Design review of a minibinder against arginyl-tRNA synthetase

A phenylalanine on one of the target's helices lay at the heart of this site, with prolines and a tyrosine nearby and arginines along one edge. The target was arginyl-tRNA synthetase from Bacillota, possibly a single domain of it, and the binder was a 78-residue miniprotein. Nothing here was measured by experiment: structures and effects on binding alike were computed predictions.

Target sequence: MDTKRTIAERIQTIVPELDQEQIVNLLEIPKNSDMGDLAFPAFSLARILRKAPQMIAADIAEKLDKTGFEKIEAVGPYINFFLDKKASLLMF

Starting binder sequence: SKAEKLIEELEKLAKEKGADFVFDTFKRFILLLRKEPKEEKEELAELYISAAEDIAGKYKQPELFRLAKKALEAAVKD

The two are predicted to dock like this:
Amino acid sequence: MDTKRTIAERIQTIVPELDQEQIVNLLEIPKNSDMGDLAFPAFSLARILRKAPQMIAADIAEKLDKTGFEKIEAVGPYINFFLDKKASLLMF
Amino acid sequence: SKAEKLIEELEKLAKEKGADFVFDTFKRFILLLRKEPKEEKEELAELYISAAEDIAGKYKQPELFRLAKKALEAAVKD
């Protein structure tokens, strides 16, 4: 939940036409973990932004604040979010 | 409809190619276009065809693109 809210706040900064609840509801868990832990599908944004969905995804992924994520990358119309789950080293 | 029949053909070909991601993506473009207002469909179809062409190129699936383009064009007329 907090991860989805963080993503929603950051995407809305770039695309103020969407509210955060819309963004949270659009977030998906990819079928293949190679595609990240969460994905944002930019398909329907083409009508709003009048751009091809893969260009929208690339533009948002470039502009996004990536702090706290292992990586964020665009694949076609998707923005894929990789959480830093495996870099947890417990410093005693 | 013609678009739905082409989605079925696309699914069969994608299963043969092991290209589930490309199929799922193209199906979503086609279904989304079918729901768009009639006056928007031609412009949006051009954008979705462009996206499908780019994706098919990256995944080396030109046959899937040809079917997807036909399905998107059919969806404009639905």
């Amino acid at each position: 939940m907090d991860t989805k809210r963080t993503i929603a706040e950051r995407i809305q900064t770039i695309v103020p036409e969407l509210d955060q609840e819309q963004i949270v509801n659009l977030l998906e868990i990819p079928k293949n973990s190679d595609m990240g832990d969460l994905a944002f599908p930019a398909f329907s944004l083409a009508r709003i932004l009048r751009k091809a969905p893969q260009m929208i995804a690339a533009d948002i992924a470039e502009k996004l604040d990536k702090t706290g994520f292992e990586k964020i990358e665009a694949v076609g119309p998707y923005i894929n979010f990789f959480l830093d789950k495996k870099a947890s080293l417990l410093m005693f | 409809s013609k678009a739905e029949k082409l989605i079925e053909e696309l699914e069969k070909l994608a299963k043969e190619k092991g290209a589930d991601f490309v199929f799922d993506t193209f199906k979503r473009f086609i279904l989304l276009l079918r729901k768009e207002p009639k006056e928007e469909k031609e412009e949006l179809a051009e954008l979705y065809i462009s996206a499908a062409e780019d994706i098919a190129g990256k995944y080396k699936q030109p046959e899937l693109f040809r079917l997807a383009k036909k399905a998107l064009e059919a969806a404009v007329k639905d």

That phenylalanine, target F43, initially met T25, R28, F29 and L32 from the binder's helix 2. Binder helix 3 ran along the target from A46 to Q54, while binder E36, E40 and E43 formed salt bridges with target R47 and R50. Each trial made a mutation in the best design so far, called the reference, and was compared with it.

Trial 1. Following D54N, the binder was predicted to bind more weakly. Binder D54, on helix 3, had rested against target Q54, and the uncharged asparagine did the same. Binder S50 and A51 gained hydrogen bonds to Q54, and A51 met target P53, but binder R28 lost its hydrogen bond to target Y78. That loss or the missing charge may have outweighed the gains. The starting design remained the reference.

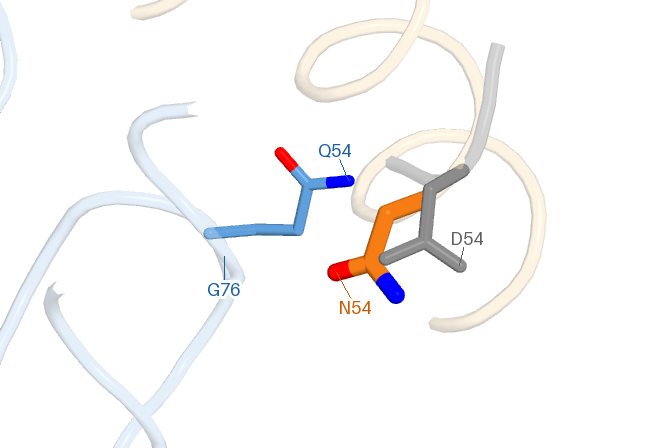
D54N beside target Q54 and G76, with the old side chain gray, the new one orange and target residues blue. Dashes in these pictures mark polar contacts in a single prediction; some don't hold up in repeat predictions, and the text doesn't count them.

Trial 2. When F29Y was introduced, the computed verdict was a large impairment, and the mutation was dropped. On binder helix 2, either ring touched target F43, P53 and P77, so the contacts alone did not explain the result. One inference is that this nonpolar pocket had neither room nor a hydrogen-bonding partner for the added hydroxyl.

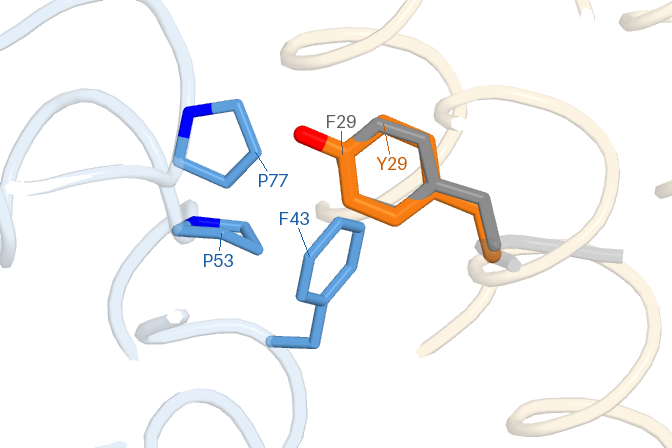
F29Y with target F43, P53 and P77.

Trial 3. What L32A did to predicted binding was weaken it. Binder L32, on helix 2, had covered target F43 and S44, whereas alanine only grazed F43. Binder Y48 picked up contact with F43, but binder T25 lost it, amid other small shifts. The leucine's reach probably helped bury the target's ring, and it was retained.

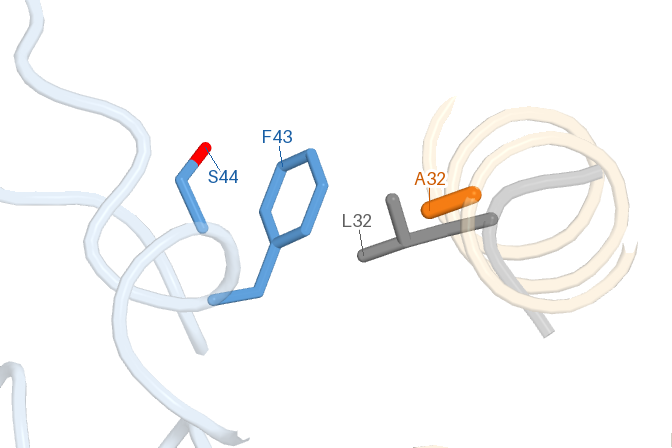
L32A with target F43 and S44.

Trial 4. L47S was logged next, and predicted affinity worsened sharply. Binder L47, on helix 3, had lain against target R50, K51 and A52. Arginine and lysine have long hydrocarbon stems on which a leucine can rest, and a short, polar serine would presumably leave these uncovered. The variant could not be placed reliably on the target, so its contacts were unknown. The reference stood.

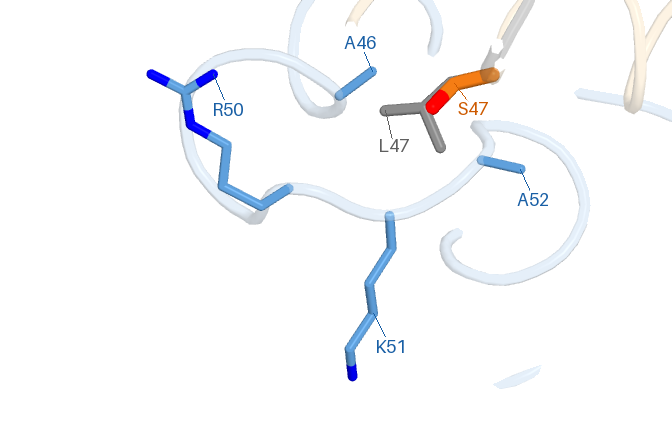
L47S, overlaid on the earlier design's pose, with target A46, R50, K51 and A52.

Trial 5. With D24E in place, predicted binding rose. Binder D24, on helix 2, had formed a salt bridge with target K31, yet the longer glutamate made no lasting contact with the target. The interface therefore did not account for the gain. Glutamate generally suits a helix better than aspartate and may have steadied this one. The variant became the reference.

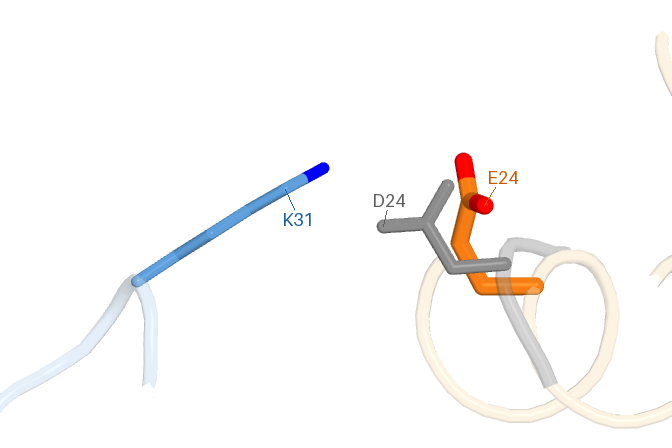
D24E with target K31.

Trial 6. The binder was then modified through A51S, and its predicted affinity held about steady. Binder A51, on helix 3, had only brushed target A52, P53 and Q54. Serine added a hydrogen bond to Q54, but binder D54 lost its own bond to that residue and binder R28 left target P41. This looked like an even exchange, and it was not carried forward.

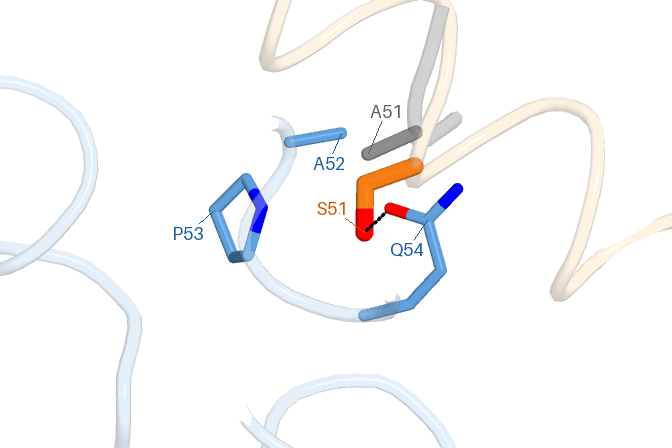
A51S with target A52, P53 and Q54.

Trial 7. Following F29L, the binder was expected to bind more strongly. Of the phenylalanine's partners, target F43, P53 and P77, leucine kept only F43. On helix 3, binder A51 settled against P53 and binder S50 gained hydrogen bonds to target Q54, while binder R28, D54 and I55 gave up contacts with target P41, Q54 and P77, respectively. Read alongside F29Y, this suggested a tight pocket where a smaller nonpolar side chain let the helices seat better. The reference now carried D24E and F29L.

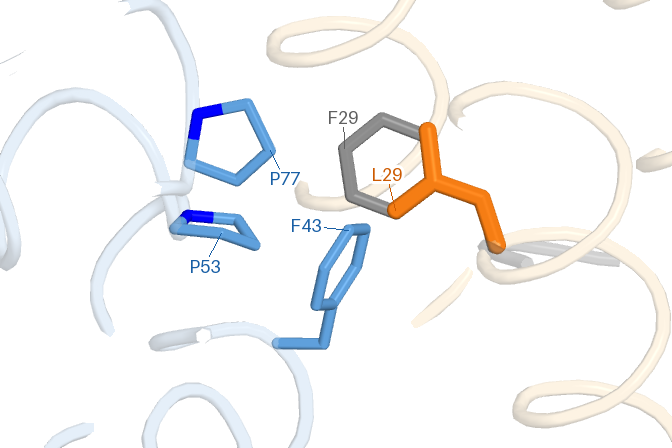
F29L with target F43, P53 and P77.

Trial 8. Once E40D was introduced, the predicted verdict was impairment. At this position on binder helix 3, both acids formed a salt bridge with target R50, so the contacts offered no explanation. The shorter aspartate may have reached the arginine less comfortably or supported the helix less well. Glutamate stayed.

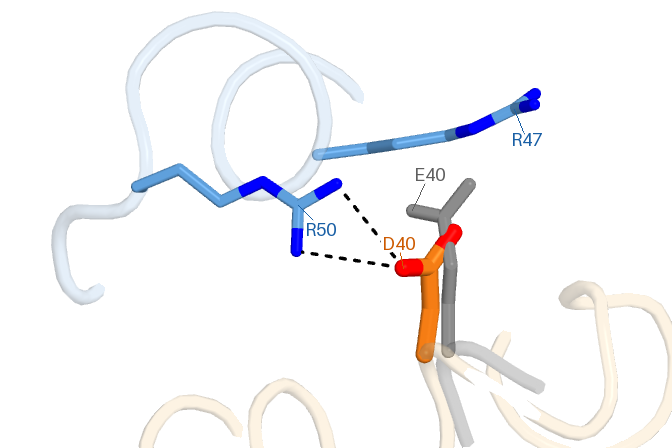
E40D with target R47 and R50.

Trial 9. The modelled effect of I55Y was to weaken binding. Binder I55, on helix 3, had lightly touched target V75 and G76. Tyrosine leaned on target P77, binder T25 traded target F43 for a hydrogen bond and packing with target Y78, and binder K58 met V75. However, binder F21 lost its hold on V75 and Y78. The bulky ring seemed to gain contacts at F21's expense, and it was set aside.

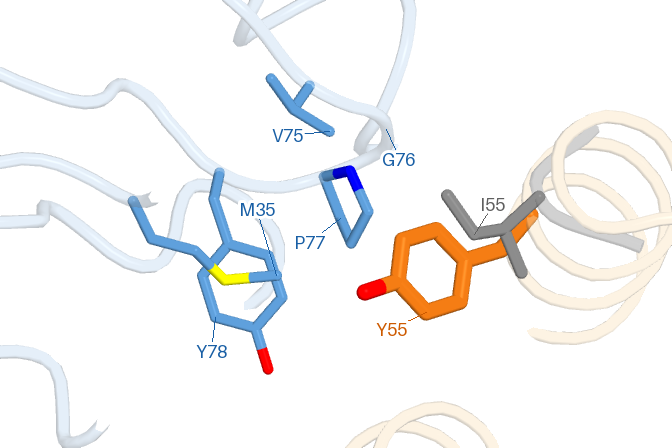
I55Y with target M35, V75, G76, P77 and Y78.

Trial 10. Next came I55R, and computed affinity worsened greatly. Arginine made only glancing contact with target M35, V75 and P77, and binder F21 again came away from target V75 and Y78. Both larger residues thus appeared to crowd this corner, with arginine perhaps paying extra for bringing a charge to a mostly nonpolar surface. Isoleucine was kept.

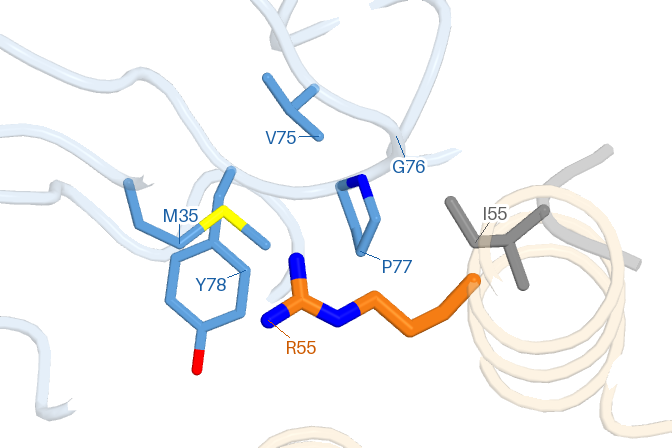
I55R with target M35, V75, G76, P77 and Y78.

Trial 11. With E36K in place, predicted binding fell steeply. Binder E36, in the loop between helices 2 and 3, had formed a salt bridge with target R47. No dependable bound structure emerged for the lysine variant. Reversing the charge beside that arginine most likely replaced attraction with repulsion, and the reference was unchanged.

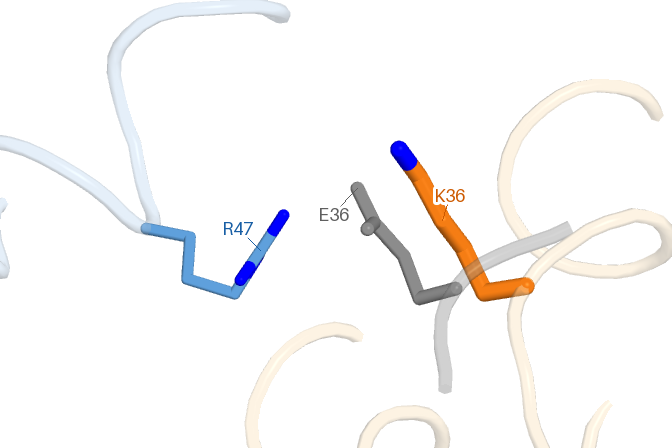
E36K with target R47.

Trial 12. The binder was altered through L44M, and its predicted affinity fell. Binder L44, on helix 3, had rested on target R47, and methionine reached target A46 as well. Meanwhile binder T25 moved from target F43 to Y78, binder L32 left target S44, and binder S50 lost its backbone hydrogen bond to target Q54. The longer, more flexible side chain may have disturbed the wider fit, so leucine stayed.

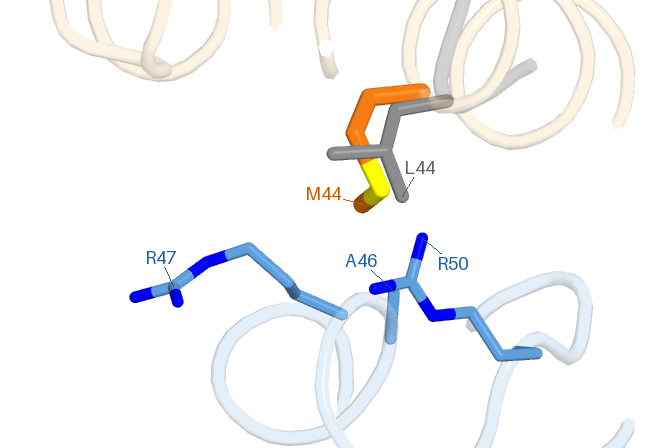
L44M with target A46, R47 and R50.

Trial 13. Following F26Q, the binder was predicted to bind more strongly. Neither residue at this helix 2 position made steady contact with the target, and the only interface change was the loss of the backbone hydrogen bond from binder S50 to target Q54. The contacts left the gain unexplained, though an indirect effect on the binder's own packing was possible. F26Q joined D24E and F29L in the reference.

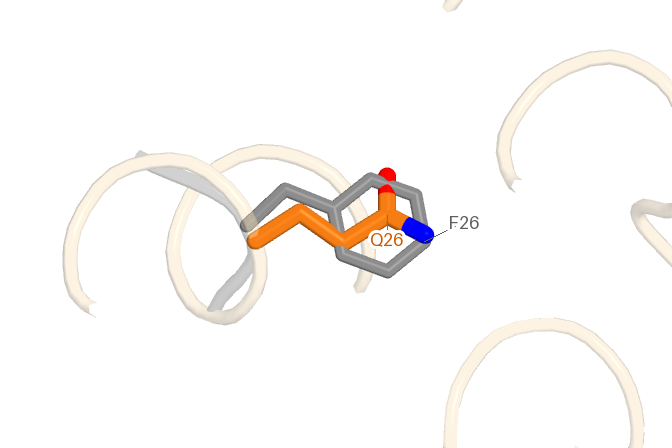
F26Q, with no target residue close enough to be drawn.

Trial 14. When K58Q was introduced, the computed verdict was essentially no change. Lysine and glutamine at this position on binder helix 3 both merely skimmed target V75 and G76. The charge seemed to matter little at the rim of the site, and the reference kept its lysine.

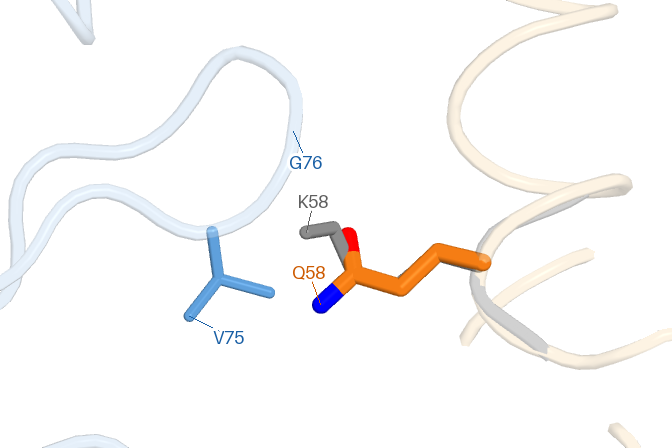
K58Q with target V75 and G76.

Trial 15. What A51S did to predicted binding, now on the updated reference, was leave it about as it was. Binder A51 by then lay against target P53, and serine preserved that contact while adding a hydrogen bond to target Q54. As in trial 6, the bond brought no clear benefit, perhaps because water could satisfy the same groups. Alanine remained.

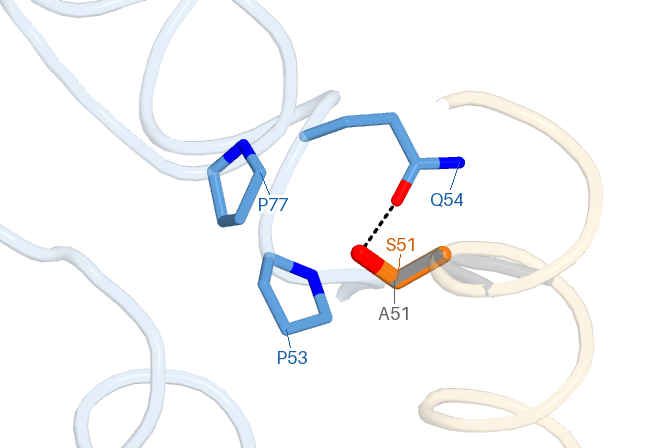
A51S with target P53, Q54 and P77.

Trial 16. Y48H was logged, and predicted affinity dropped markedly. Binder Y48, on helix 3, had spanned target A46 and P53, whereas histidine lost both and touched target F43 instead. The smaller, more polar ring was probably a poor cover for that nonpolar patch, and the mutation was discarded.

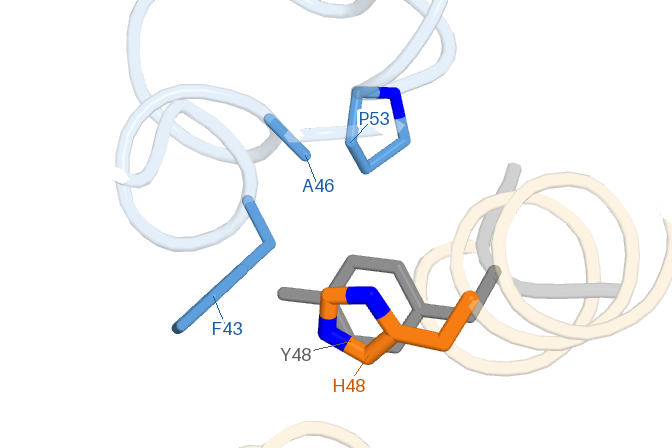
Y48H with target F43, A46 and P53.

The best design overall was the one from trial 13, carrying D24E, F26Q and F29L. Its interface was modelled with confidence, and its predicted binding was far better than that of the starting design.

Final binder sequence: SKAEKLIEELEKLAKEKGADFVFETQKRLILLLRKEPKEEKEELAELYISAAEDIAGKYKQPELFRLAKKALEAAVKD

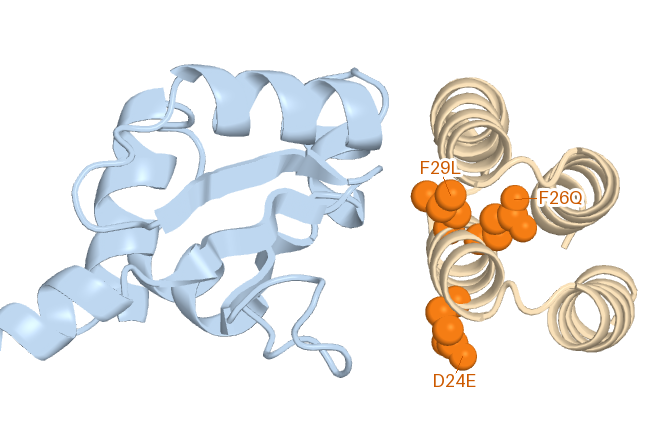
The final complex, with the target pale blue, the binder pale orange and the side chains that differ from the start as orange spheres.

For this target, the predictions favored a closely fitted nonpolar center. Binder T25, R28, L29 and L32 surrounded target F43, with leucine preferred to an aromatic ring at 29 and to alanine at 32. On helix 3 they favored L44 against target R47, L47 along target R50 to A52, and Y48 over target A46 and P53. Binder F21, against target M35, V75 and Y78, and binder R28, paired with target E28 and Y78, were never mutated, so their roles were only inferred.

Facing target R47 and R50, the predictions favored acids, with glutamate at binder 36 and 40 and the untested E43 alongside. They also preferred aspartate to asparagine at binder 54 and, without steady target contact, glutamate at 24 and glutamine at 26. Binder positions 51 and 58 tolerated serine and glutamine, respectively. The changes they advised against most strongly were a positive charge at binder 36, tyrosine at 29, smaller polar residues at 47 or 48, and added bulk at 55, especially arginine.